# Fitting a helical minibinder to a barstar family protein

The site on this barstar family protein from Pseudomonadota asks for two kinds of chemistry at once. Its strands present hydrophobic side chains that a binder must cover, while acidic and basic residues nearby need either polar partners or continued access to water. Our 66-residue minibinder has to manage both from a pair of helices.

Target sequence: MIDAIEAKGIAEECRRSGWLVIVLSEKIASKNQFFDAVRDNCPLDPPLQSNRSWDALADSLWSGLDEVDNERIVIFWPDSDRMVAAEPDAYAIATDIFEDLCASLADSNVTASRAKILLVFKIKN

Starting binder sequence: SREERRAALVNHLSALARLLIMAQEYLDALDDDERDERRQLEGIIAELEEAVAEVERRMERVEREQ

All structures and binding effects here are computed rather than measured, and they may be mistaken.

At the start, binder helix 1 runs from the target helix bearing I10 and E13 to the target strand bearing L119 and F121. Binder helix 2 lies over target A106, I117 and R72. Each design is compared with the working design, meaning the best one so far.

## N11F and D36W

Following N11F and D36W, the target is predicted to be bound better than by the starting design. On binder helix 1, N11 has no lasting partner, whereas F11 lies against target G9, where the lack of a side chain can leave room for a ring. On helix 2, D36 hydrogen-bonds to target S108, while W36 instead spreads across target A106, A115, K116 and I117.

Binder I44 also picks up target W19, Y26 loses its hydrogen bond to the target C102 backbone, and E37 no longer sits near the like charge of target D107. Extra buried surface probably outweighs the lost hydrogen bonds, though this comparison cannot divide the credit. Both swaps enter the working design.

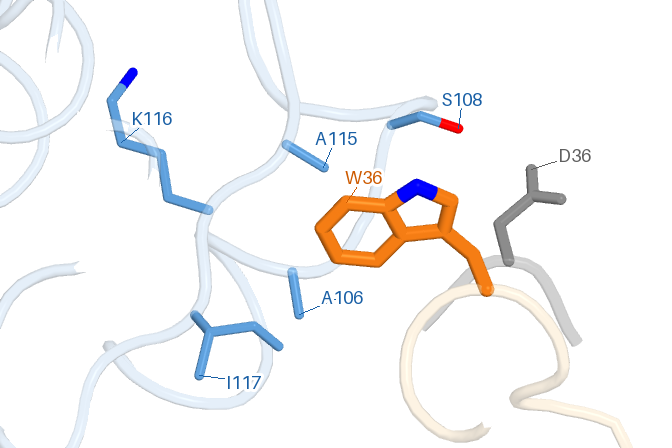
D36W beside target A106, S108, A115, K116 and I117, with the old side chain gray, the new one orange and target residues blue. In every panel, a dashed line is a polar contact in that particular model; the text goes by what most predictions agree on, which may be fewer bonds.

## H12V

I'd call H12V a heavy loser for predicted binding. On helix 1, binder H12 hydrogen-bonds to target E13 and R16 and rests against the arginine. Valine's side chain can make no such bonds, which plausibly explains the loss, although the variant cannot be placed reliably on the target. H12 stays.

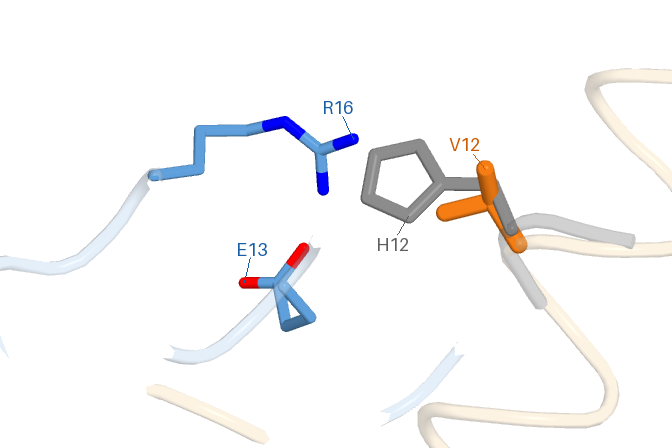
H12V, overlaid on the earlier design's pose, with target E13 and R16.

## L41F

With L41F, modelled binding weakens sharply. Binder L41, on helix 2, meets target I117, and the phenylalanine variant has no trustworthy bound arrangement. Both side chains are hydrophobic, so I suspect the broad, rigid ring is the wrong shape for the space. The working design keeps L41.

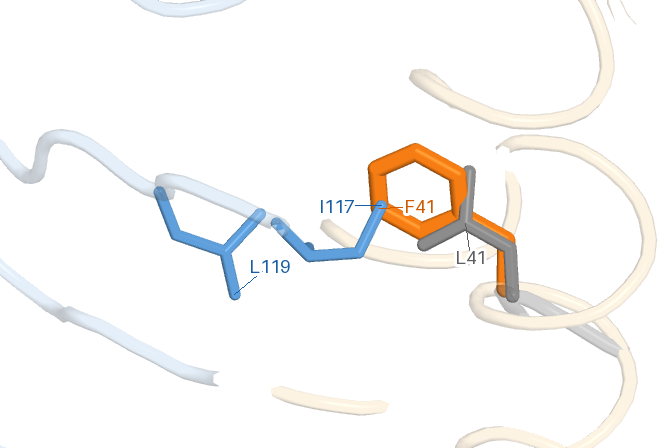
L41F, superimposed on the earlier design's pose, with target I117 and L119.

## L19V

L19V seems to diminish predicted affinity greatly. Binder L19 reaches from helix 1 to target I10, E13, C14 and F121, bridging the target's helix and strand. The variant's placement is uncertain, but valine is shorter and less comfortable in a helix, and it probably cannot fill this junction. Leucine is retained.

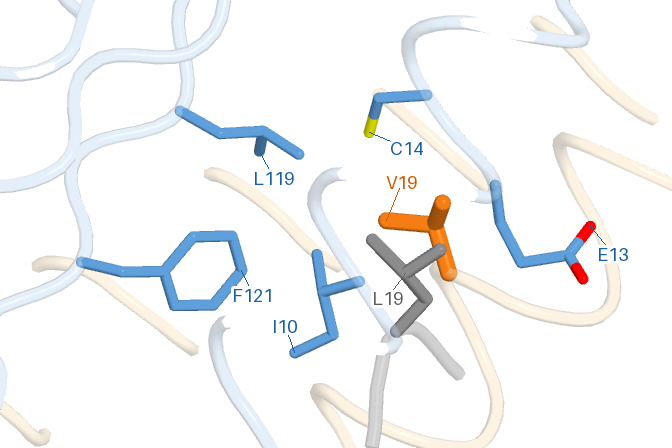
L19V among target I10, E13, C14, L119 and F121.

## W36M

Computed binding after W36M is much weaker. Where the binder's tryptophan covers target A106 and A115 through I117, methionine only grazes target S108. Binder Y26 and Q40 gain hydrogen bonds to the target backbone, but binder E37 again approaches the acidic target D107. A flexible hydrophobic chain is apparently no substitute for a broad ring, so W36 stays.

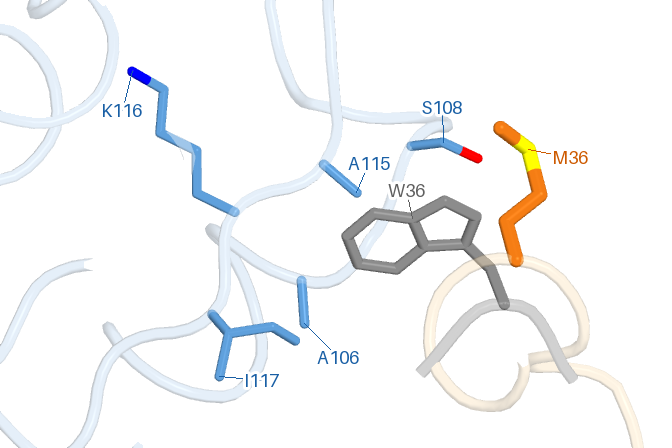
W36M with target A106, S108, A115, K116 and I117.

## Q40R

The Q40R swap severely compromises predicted affinity for the target. Binder Q40, on helix 2, lies against target I117. Arginine adds length and positive charge near a target loop already carrying R114 and K116. Crowding or repulsion could be responsible, but the modelled complex is too uncertain to say which. Q40 is kept.

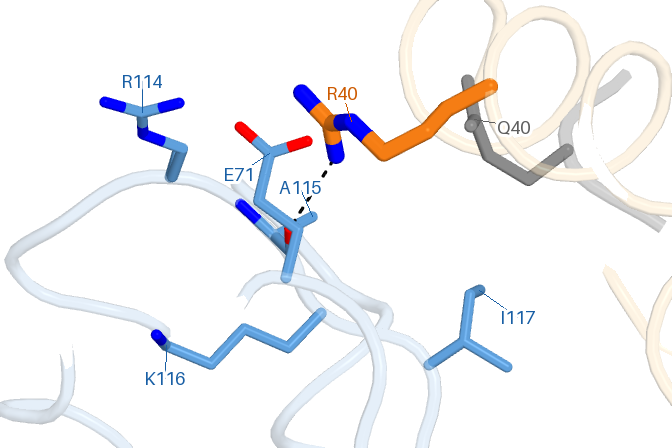
Q40R with target E71, R114, A115, K116 and I117.

## E37W

Following E37W, the target is expected to be bound far worse than by the working design. Binder E37 sits against target A106, and with tryptophan there the binder finds no convincing position. The ring that suits neighbouring position 36 may simply be too large on this side of helix 2. The swap is dropped.

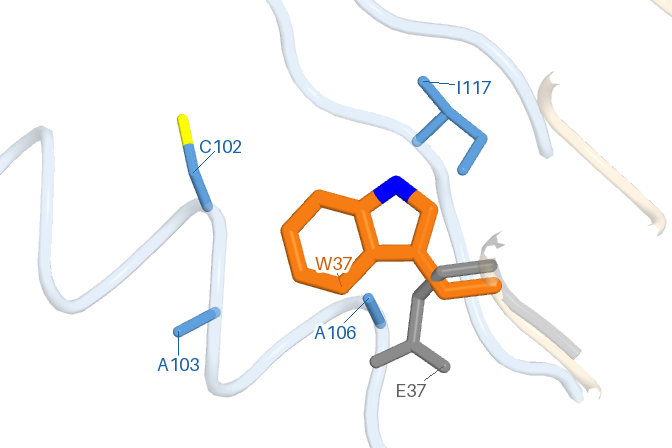
E37W near target C102, A103, A106 and I117.

## I44Y

I'd call I44Y a loser for computed binding, by a wide margin. Like the isoleucine it replaces on helix 2, tyrosine contacts target W19 and R72. Two turns away, however, binder W36 loses target A106, K116 and I117, and binder E37 nears the like charge of target D107. The larger side chain may shift the helix, at a cost that a restored hydrogen bond from binder Y26 to target C102 does not repay. I44 remains.

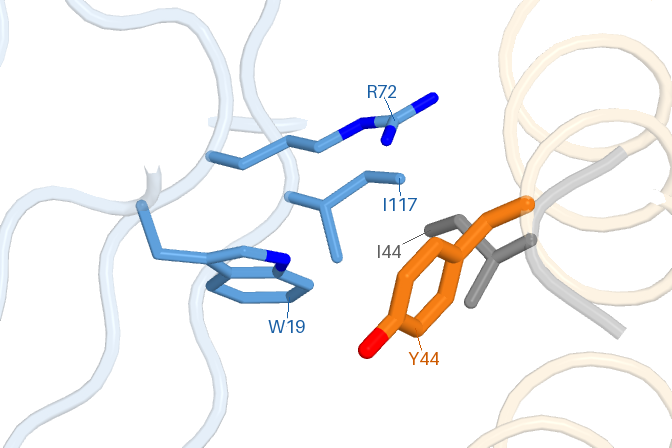
I44Y beside target W19, R72 and I117.

## W36E

With W36E, predicted binding weakens. The binder's broad tryptophan contact shrinks to a brush with target A115, and the changes around binder Y26, E37 and Q40 match those seen with methionine. Since both a charged and a hydrophobic replacement lose, the ring's coverage is probably what matters. The contacts do not explain why glutamate costs less. W36 is retained.

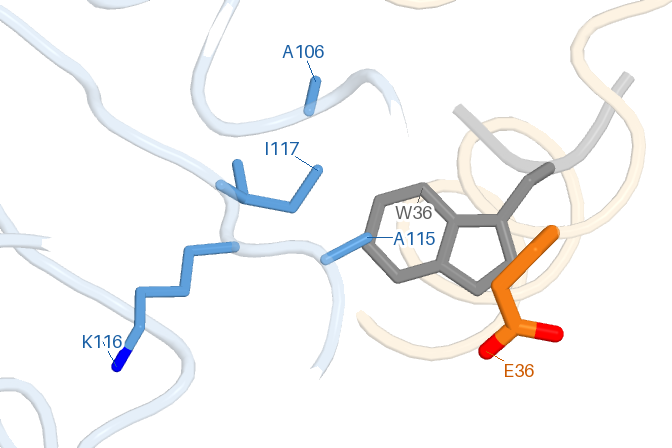
W36E with target A106, A115, K116 and I117.

## E37T

E37T seems to enhance predicted affinity substantially. Binder E37 rests against target A106, whereas threonine makes only light contact with target A106 and I117, so added packing is an unlikely explanation. My inference is that a smaller side chain lets helix 2 settle more comfortably. Removing a charge might also help, although the close approach to target D107 is already absent before this swap. T37 joins the working design.

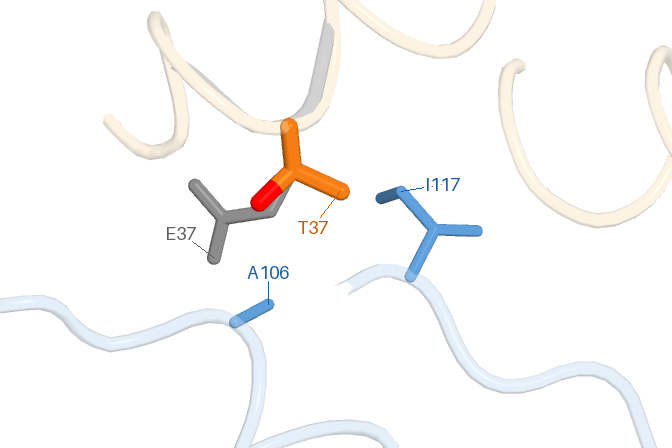
E37T next to target A106 and I117.

## L16I and L19G

Modelled binding after L16I and L19G is far weaker. On helix 1, binder L16 leans on target E13, and L19 spans target I10, E13, C14 and F121. The variant yields no dependable complex. Glycine removes a side chain and tends to destabilize helices, and the L19V result makes it my main suspect, but L16I is not tested alone. Both leucines stay.

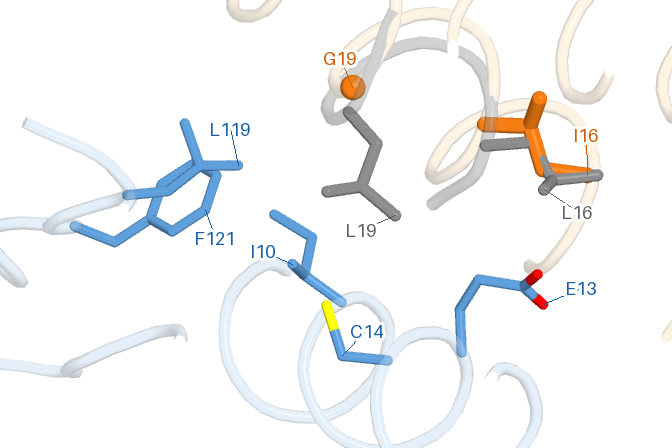
L19G and L16I, overlaid on the earlier design's pose, with target I10, E13, C14, L119 and F121.

## F11H and L41A

Together, the F11H and L41A swaps compromise expected affinity. Binder F11 now lies against target I5 and G9, while the more polar histidine only skims these and target E12. At binder position 41, leucine and alanine alike make scant contact with target I117. Elsewhere, binder W36 loses target A106 and K116, and binder E34 comes near the like-charged target D107. Poorer packing along both helices is a plausible cause, but either swap could be behind it. Neither is carried forward.

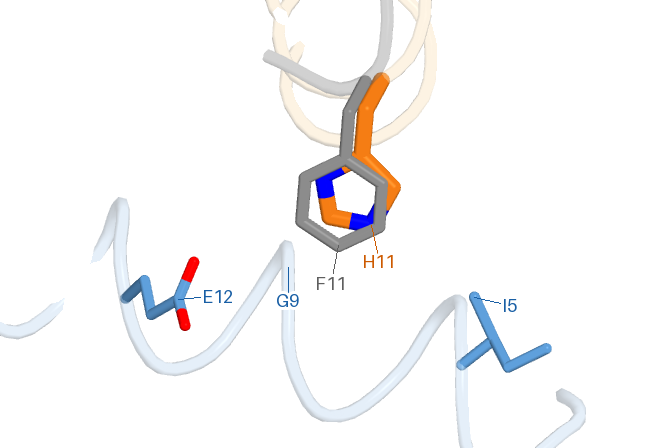
F11H with target I5, G9 and E12.

## T37L

Following T37L, the target is predicted to be bound much less well than by the working design. Leucine engages target A106 and I117 more fully than threonine does, but binder W36 loses its own contact with I117, suggesting that the neighbours compete for room. With glutamate and tryptophan also faring worse than threonine, binder position 37 appears to favor a small residue. T37 stays.

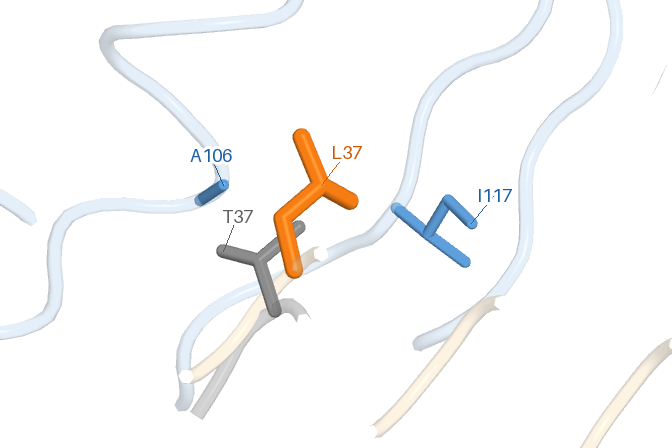
T37L beside target A106 and I117.

## A15I and I44E

I'd call the pairing of A15I and I44E a major loser for predicted binding. Binder A15 fits against target G9 and I10, while binder I44 touches target W19, R72 and I117. The variant's docking is too doubtful to interpret. Isoleucine might crowd the target helix, and glutamate gives up hydrophobic surface even if it could pair with the arginine. Their effects cannot be separated, and both are dropped.

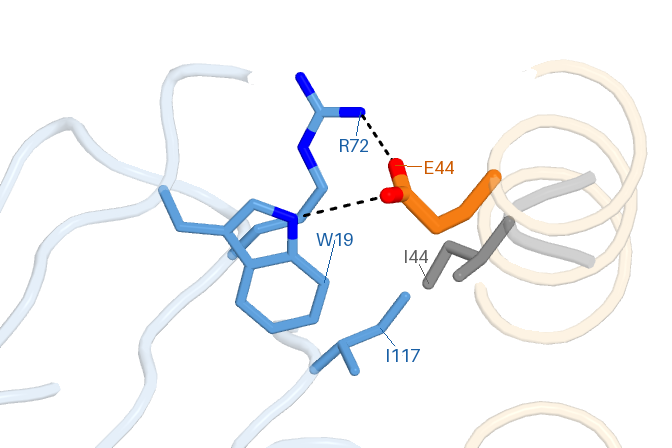
I44E with target W19, R72 and I117.

## Y26R

With Y26R, computed binding holds roughly steady. On binder helix 1, tyrosine lies against target L119. Arginine instead contacts target C102 and hydrogen-bonds to the backbone of target C102 and L118, while binder T37 sits more firmly against target A106. This looks like an even trade of hydrophobic contact for polar bonds, and the working design keeps Y26.

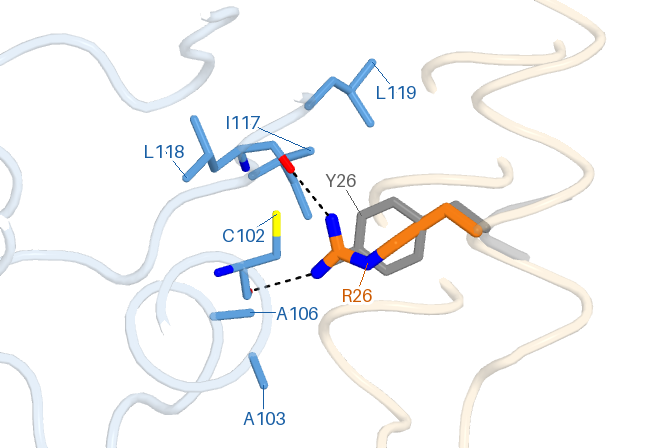
Y26R among target C102, A103, A106, I117, L118 and L119.

## R61A

R61A seems to leave predicted affinity essentially intact. Binder position 61 lies near the far end of helix 2, where neither arginine nor alanine keeps contact with the target, presumably the reason so little changes. R61 remains.

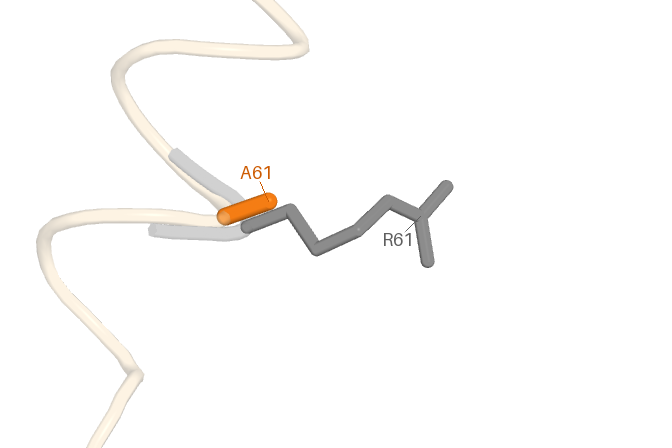
R61A, with no target residue close enough to be drawn.

## M22F

Predicted binding after M22F is stronger. From binder helix 1, both methionine and phenylalanine contact target L119 and F121. A rigid aromatic ring may fit this hydrophobic strand surface better while giving up less flexibility on binding. Contacts also shift along the helix: binder F11 trades target I5 for K8, and binder R18 adds packing against target E6, while binder A15 and L19 lose target I10 and E13, respectively. F22 is carried forward.

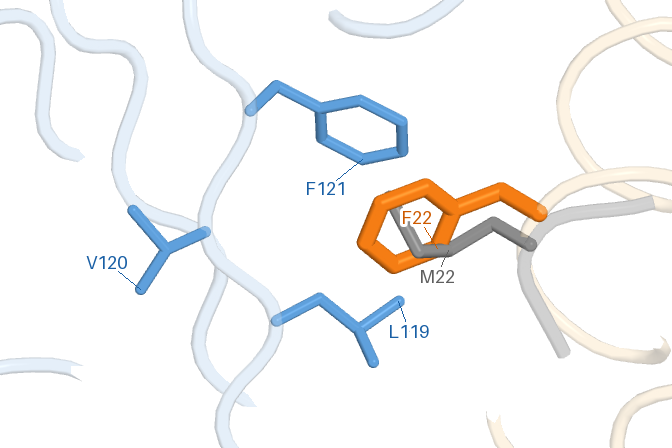
M22F beside target L119, V120 and F121.

## The design with N11F, M22F, D36W and E37T

The best design overall combines these four swaps. It is predicted to bind far better than the start, and its interface is modelled with confidence.

Final binder sequence: SREERRAALVFHLSALARLLIFAQEYLDALDDDERWTRRQLEGIIAELEEAVAEVERRMERVEREQ

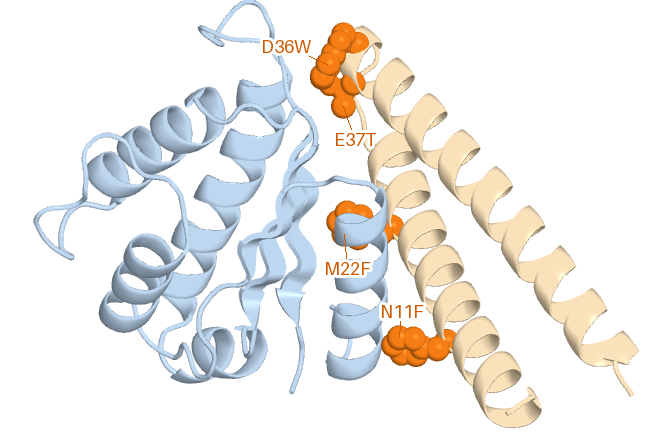
The whole final complex, with the target pale blue, the binder pale orange and side chains that differ from the start as orange spheres.

## What this target wants from a binder

On binder helix 1, the predictions favor a hydrophobic centre, with leucine at 19 between target I10 and F121 and phenylalanine at 22 over target L119 and F121. Beside it, they favor binder H12 as a hydrogen-bonding partner for target E13 and R16. Binder F11 and the small A15 cover target G9, though the evidence for each comes from paired swaps. Salt bridges from binder R18 to target E6 and binder E47 to target R72 are present but untested.

On binder helix 2, they favor a broad tryptophan ring at 36, covering target A106 and A115 through I117, next to a small residue such as threonine at 37. Binder Q40, L41 and I44 each fare better than the larger replacement tried. There is more freedom at binder position 26, which accepts tyrosine or arginine, and at 61, away from the interface.

The predictions argue against shortening binder L19, removing the polar ring of H12, replacing W36 with a flexible chain, or adding bulk at 37, 40, 41 or 44. Aromatic rings appear to pay where the target offers room for them, provided their neighbours are small enough to let them settle.